Replacements in a minibinder against a Streptomyces heme-binding protein

The target is a heme-binding protein from Streptomyces, or possibly one domain of it.

Target sequence: MPELTLEHAHRIVARGRSAAQDSGMNAVFAILDQGANLVTFSRMDNAWLASNELAIAKARTSVMFRAPTETLNAPLTVGEPLPHFDHVHTGGLLLLGGGVPLFDNDGKLIGGLGVSGGTPDQDAALARAATA

Starting binder sequence: MSKWEEAREEALEVFEFIARYSNDPDVRREFRRKYEEAKRARNREEFIDFIYNSGSFAHVGNVFKKGLIKSKEHKKELARKFMAFILAFADLMS

Co-folded model of the target and the binder:
Amino acid sequence: MPELTLEHAHRIVARGRSAAQDSGMNAVFAILDQGANLVTFSRMDNAWLASNELAIAKARTSVMFRAPTETLNAPLTVGEPLPHFDHVHTGGLLLLGGGVPLFDNDGKLIGGLGVSGGTPDQDAALARAATA
Amino acid sequence: MSKWEEAREEALEVFEFIARYSNDPDVRREFRRKYEEAKRARNREEFIDFIYNSGSFAHVGNVFKKGLIKSKEHKKELARKFMAFILAFADLMS
């Protein structure tokens, strides 16, 4: 399947919502295609308003770098301040956990998922569960 | 220097650092190969295609997550280099 379909995106979100319910979280899920265009947006009841934009930004970031946003965030784990990072957030990039790229069976990028609703680690865990 | 050449220079800094200081000889070899491949890119398209096809951002992130550099000072320096690469690549793609 060389393209992300809406059906595929809905299955990913359904898995993510189930995992969020099981862990007592209220999350937002955004799925973008390989061009970073919005395919679906799903906000669980009681999810924070800020989670809407964060989920989209995480998805976009994972598409741009073809990498989970938690792996891009890895430098913060060494306690080093990230110089000029606040200048990168323009254009909608976000290096916090919860974004994952979506690939087809041939390894071709087909989109990205972004999840926001808890801590970055919790968001990353939901993203992994949704795409497992 | 063009945006893609700037991003390539930042990538080369990251790859060479890992190739020199990782504790794992397979990781050192892998990043030496990434260095040579990125250095050979002749234009924007070749550079971007290499970065994407090699999974470079994910692989560098995994160096941190898997503890493949042990020295605290080396981890700090790699963190600075990786963030410079991330920012240059984001600028290239904007």

Every structure and binding effect described here is a computational prediction, not a measurement.

1. Q: Is the binder replacement F57→Y predicted to impair binding relative to the starting design? A: No; predicted binding is left intact. On binder helix 4, either ring rests against target F65 and L72, and the added hydroxyl finds no partner on the target. Binder K76 also meets target E80, to no evident benefit. The starting design remains the current lead.

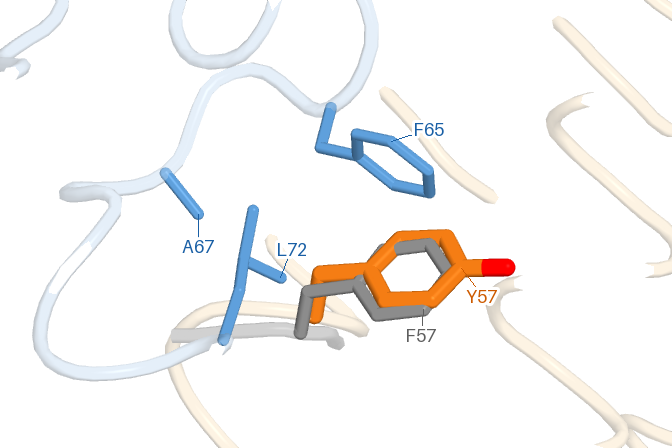
Binder F57→Y beside target F65, A67 and L72, with the old side chain gray, the new one orange and target residues blue. Each close-up shows one of several predicted models, with close polar atoms joined by dashes; only those that persist from model to model count as bonds in the text.

2. Q: Does F64→I rate as positive, negative or null for predicted affinity? A: Positive, most likely. On helix 4, isoleucine keeps the ring's contacts with target A74 and P75 but gives up V78. Meanwhile, binder A79 reaches target V78 and binder M83 reaches target L76, so the smaller side chain may let helix 5 settle closer. This design becomes the current lead.

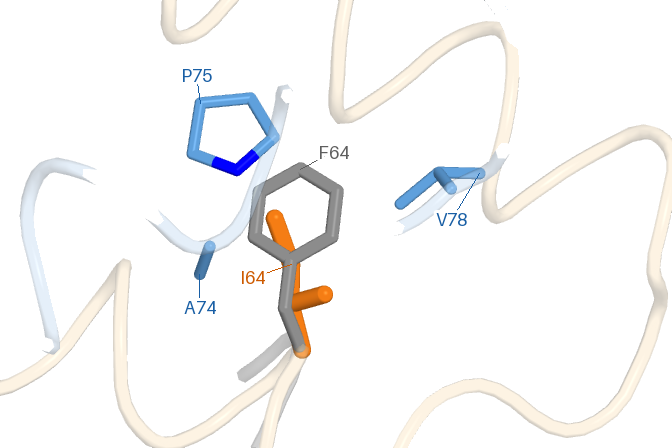
Binder F64→I with target A74, P75 and V78.

3. Q: Is F57→W a gain or a loss for modelled binding? A: Seemingly a loss. Tryptophan retains target F65 and L72, adds A67 and hydrogen-bonds to the F65 backbone. Although other contacts also form, binder A58 loses target A67, binder I64 loses target P75, and binder K65 trades its salt bridge with target E70 for hydrogen bonds. The larger ring may unsettle helix 4, and F57 stays.

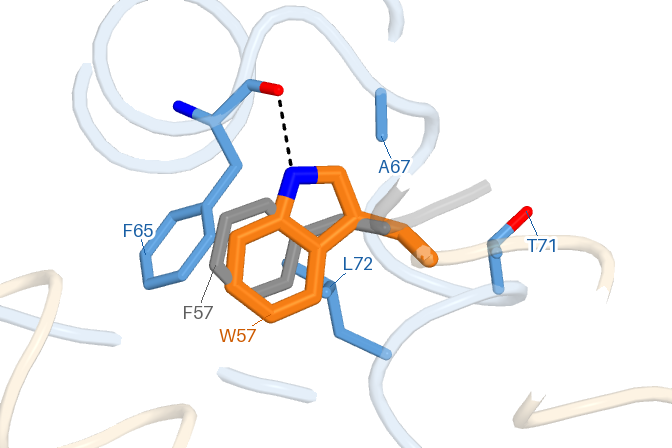
Binder F57→W with target F65, A67, T71 and L72.

4. Q: Should the G55→S design be expected to bind worse than the current lead? A: No, about the same. Position 55 lies in a binder loop, where neither glycine nor serine makes lasting contact with the target, which probably explains the indifference. The replacement is not kept.

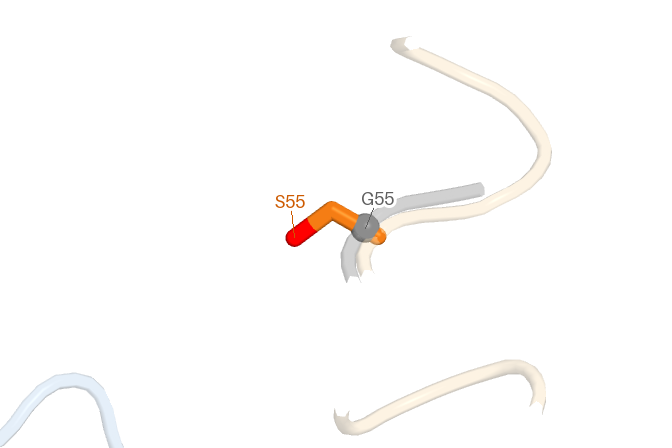
Binder G55→S, with no target residue near enough to draw.

5. Q: Do A58→L and K75→L together impair predicted binding? A: No, they improve it. On helix 4, alanine's contact with target A67 gives way to glancing contacts with A67, P68 and T71. On helix 5, leucine only grazes target V78, as lysine does. Binder K65 loses target T71, and binder M83 loses target L82. These contacts do not explain the gain, and neither leucine can be credited alone. Both enter the current lead.

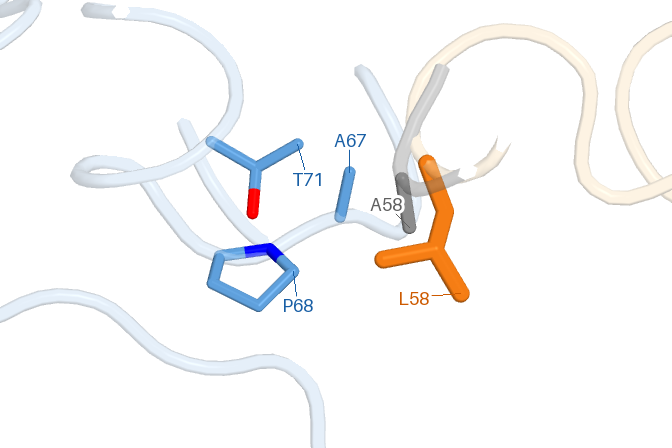
Binder A58→L with target A67, P68 and T71.

6. Q: Is the pair Y52→F and F57→R positive, negative or null for computed affinity? A: Strongly negative. In the current lead, Y52 on helix 3 lies against target M64 and R66 and hydrogen-bonds to the M64 backbone, while binder F57 covers target F65 and L72. The new design cannot be placed reliably on the target, so its contacts are unknown. Removing the hydroxyl or bringing a charge to a hydrophobic patch could each hurt. Neither replacement is kept.

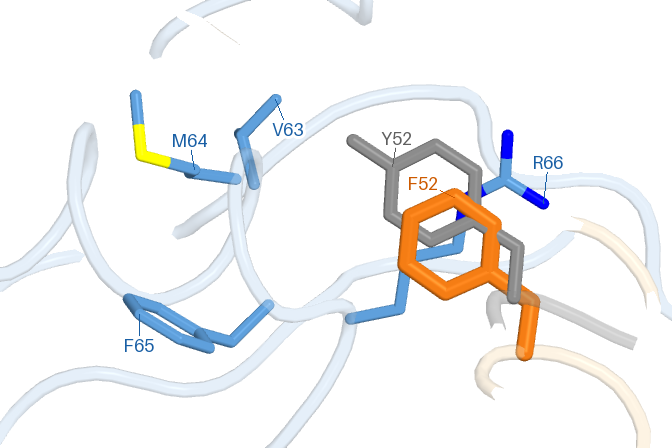
Binder Y52→F with target V63, M64, F65 and R66.

7. Q: Does combining L87→Y with A90→K bring a predicted gain or loss for binding? A: Seemingly neither; a wash. On helix 5, tyrosine brushes target H84, whereas leucine has no consistent partner. Lysine firms up alanine's faint contacts with target M64 and L93. Burying part of a flexible, charged side chain may offset the extra contact. The current lead stands.

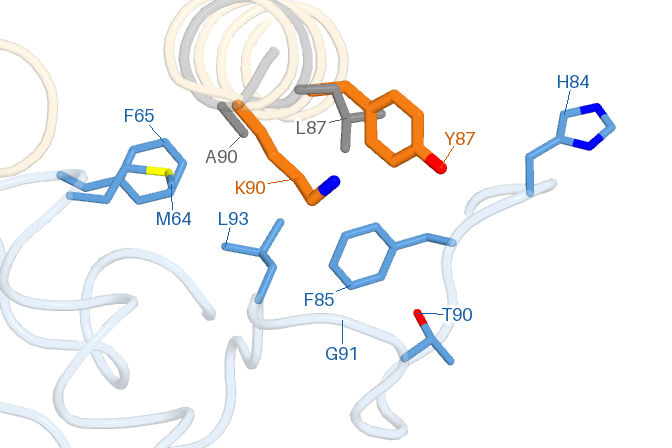
Binder L87→Y and A90→K with target M64, F65, H84, F85, T90, G91 and L93.

8. Q: Is K65→Q expected to weaken binding compared with the current lead? A: No, it comes out about the same. This helix 4 position exchanges a salt bridge with target E70 for a hydrogen bond to that residue's backbone, while staying against target A74. One polar interaction apparently substitutes for the other. K65 is retained.

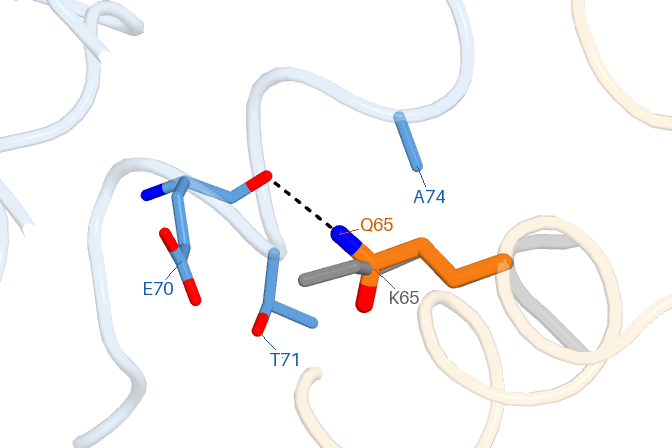
Binder K65→Q with target E70, T71 and A74.

9. Q: Does L58→F impair modelled binding? A: No; it is essentially unchanged. Leucine on helix 4 skims target A67, P68 and T71, whereas phenylalanine settles against P68. Aromatic rings often pair well with proline, but here the firmer contact seems worth no more than the light ones it replaces. L58 stays.

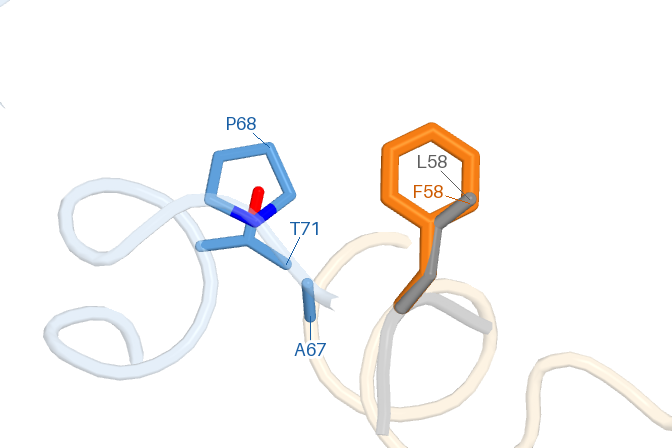
Binder L58→F with target A67, P68 and T71.

10. Q: How does L75→I rate for predicted affinity: positive, negative or null? A: Null, most likely. Isoleucine on helix 5 meets target V78 more fully than leucine does. Binder R80 also forms a salt bridge with target E80, and binder M83 regains target L82. Why these additions bring no benefit is unclear, and the current lead keeps L75.

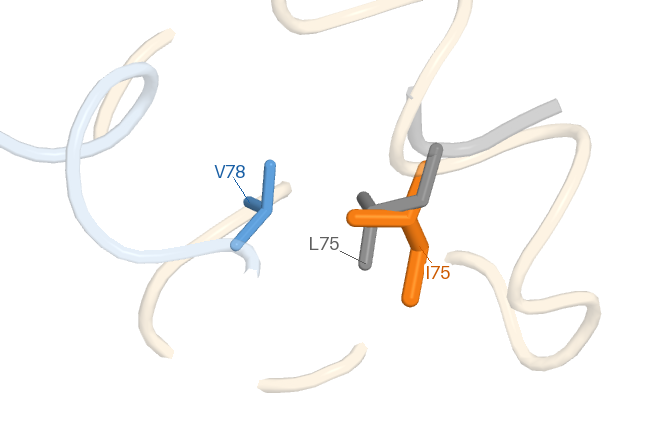
Binder L75→I with target V78.

11. Q: Is the design with Y52→T and R80→M a gain or a loss for computed binding? A: Seemingly a large loss. Threonine on helix 3 still meets target R66 but loses tyrosine's contact and backbone hydrogen bond with target M64, probably because it is too short. Binder N53 gains a hydrogen bond to target R66. On helix 5, methionine grazes target L82, while the current lead's arginine has no stable partner. Either replacement could be responsible, and both are dropped.

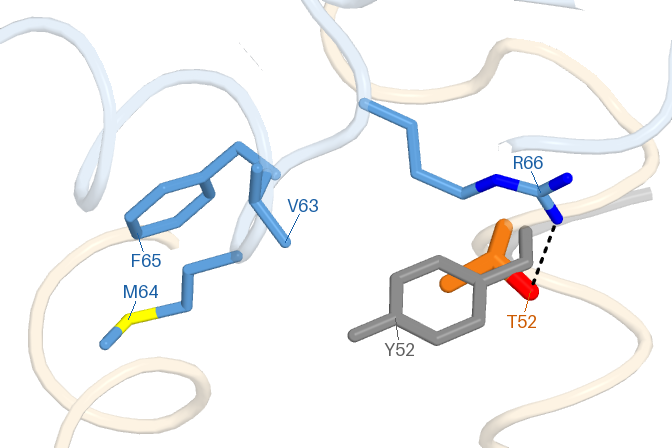
Binder Y52→T with target V63, M64, F65 and R66.

12. Q: Should the M83→Q design be expected to bind worse than the current lead? A: No, it is predicted to bind better. Methionine on helix 5 touches target P75, L76 and L95. Glutamine lies against target P75, P81, L82 and F85 and hydrogen-bonds to the backbone of E80 and L82. Its amide plausibly satisfies polar groups in this target loop that methionine cannot. Binder I64 also gains target V78, and binder I86 gains target F85. This design becomes the current lead.

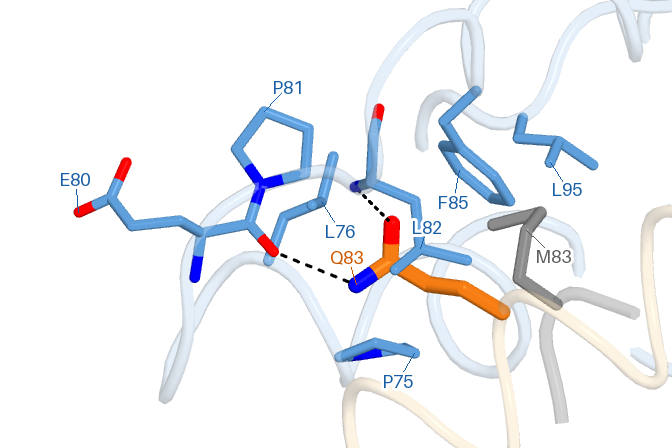
Binder M83→Q with target P75, L76, E80, P81, L82, F85 and L95.

13. Q: Does R80→L impair predicted binding? A: Yes, severely. Arginine on helix 5 now rests against target L82, while leucine makes only faint contact with target E80 and L82. That modest change hardly explains so large a loss. Positive charge near target E80 may matter, although the current lead shows no salt bridge there. R80 stays.

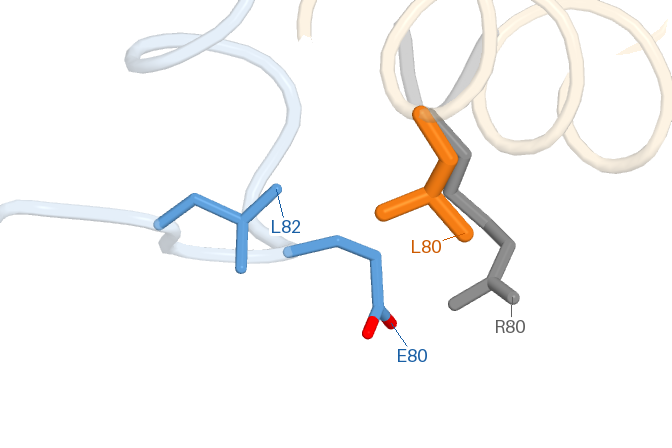
Binder R80→L with target E80 and L82.

14. Q: Is G61→P positive, negative or null for modelled affinity? A: Strongly negative. Glycine on helix 4 lightly touches target T71 and A74, and proline presses against T71. Some contacts appear elsewhere, but binder I64 loses target P75, binder K65 loses its salt bridge with target E70, and binder Q83 loses its hydrogen bond to target E80. Proline lacks the backbone NH used in helical hydrogen bonding and may distort or displace the helix. G61 stays.

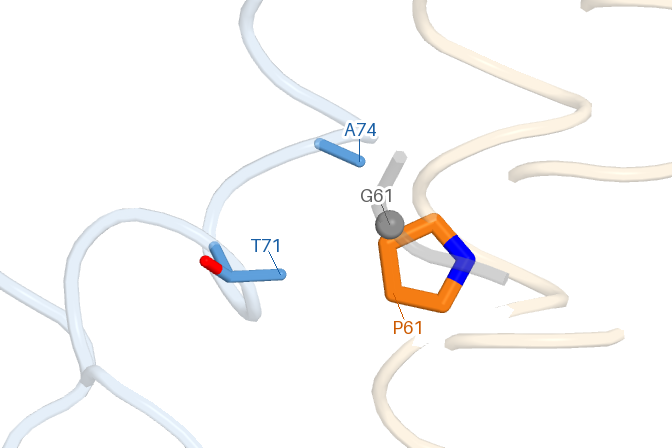
Binder G61→P with target T71 and A74.

15. Q: Do K76→Q and R80→N amount to a gain or a loss for predicted binding? A: Seemingly a heavy loss. On helix 5, glutamine firms up lysine's slight contact with target V78 and hydrogen-bonds to the target E80 backbone. Asparagine, like arginine, meets target L82. However, binder I64 loses target V78, and binder Q83 loses its bond to target E80. Competition from Q76 or removal of positive charges could be the cause. Neither replacement is kept.

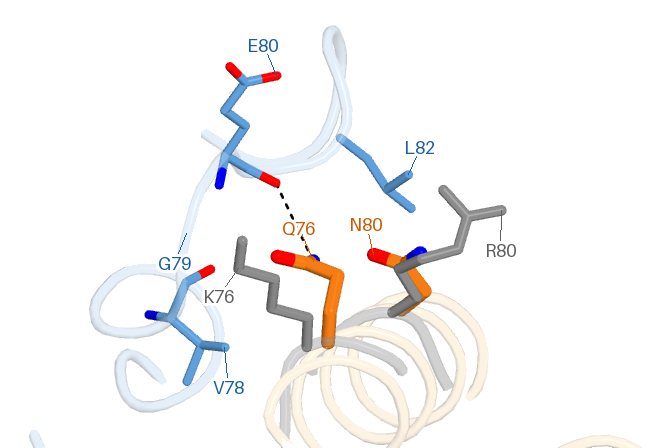
Binder K76→Q and R80→N with target V78, G79, E80 and L82.

16. Q: Is the design with G61→A and I64→M expected to bind worse than the current lead? A: Yes, far worse. On helix 4, alanine sits against target T71, which glycine only brushes, and methionine keeps target A74 and P75 but loses V78. The salt bridge from binder K65 to target E70 disappears, as it does with proline at 61. Crowding at that position is plausible, but the flexible methionine may contribute too. Both are dropped.

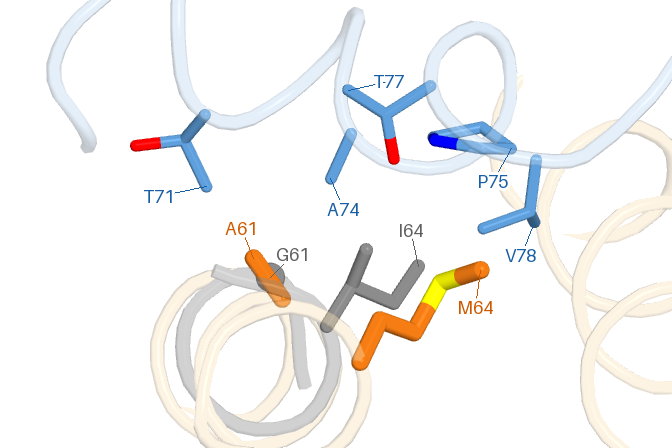
Binder G61→A and I64→M with target T71, A74, P75, T77 and V78.

17. Q: Does A84→E impair computed binding? A: No; it is left intact. Glutamate on helix 5 lies against target L82, which alanine scarcely reaches. It forms no salt bridge with the target, perhaps explaining why the added length brings nothing. The current lead keeps A84.

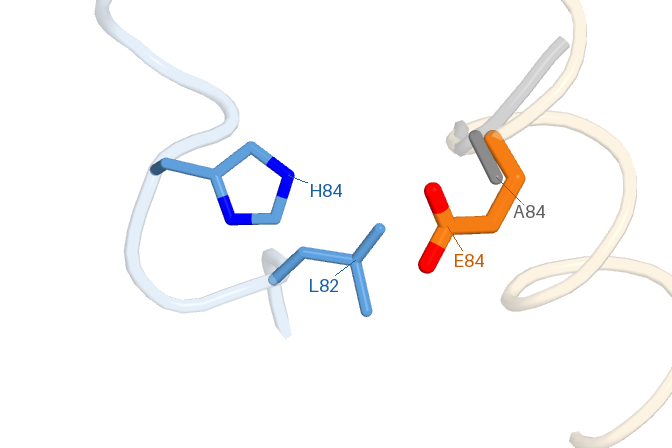
Binder A84→E with target L82 and H84.

The best overall is design 12, which carries F64→I, A58→L, K75→L and M83→Q. It has a confidently modelled interface and is predicted to bind far better than the starting design.

Final binder sequence: MSKWEEAREEALEVFEFIARYSNDPDVRREFRRKYEEAKRARNREEFIDFIYNSGSFLHVGNVIKKGLIKSKEHLKELARKFQAFILAFADLMS

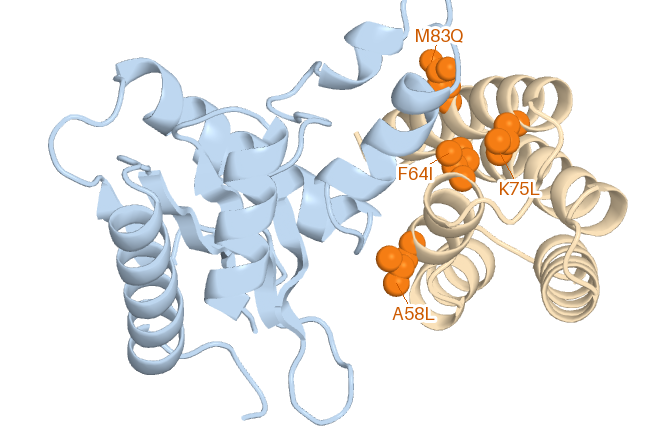
The final complex, with the target pale blue, the binder pale orange and side chains that differ from the start as orange spheres.

The predictions favor a largely hydrophobic interface with well-placed hydrogen bonds to the target's backbone. Binder position 57 suits phenylalanine or tyrosine against target F65 and L72, and position 64 prefers isoleucine to phenylalanine beside target A74 and P75. At binder position 83, glutamine supplies an amide for the backbone of target E80 and L82. Binder Y52 similarly bonds to target M64, though its contribution is never isolated. Binder A79, F82, I86, L87, F89 and M93 complete the nonpolar face, and leucines at 58 and 75 are favored as a pair.

The predictions also favor keeping arginine at binder position 80 and glycine at 61, since every design replacing either fares far worse, while position 65 accepts lysine or glutamine. They argue against tryptophan at 57, proline at 61 and leucine at 80. On the weaker evidence of paired replacements, they also discourage a charge at 57 or giving up Y52. Extra contact alone earns little, especially when it comes at the expense of the interactions made by binder I64 and Q83.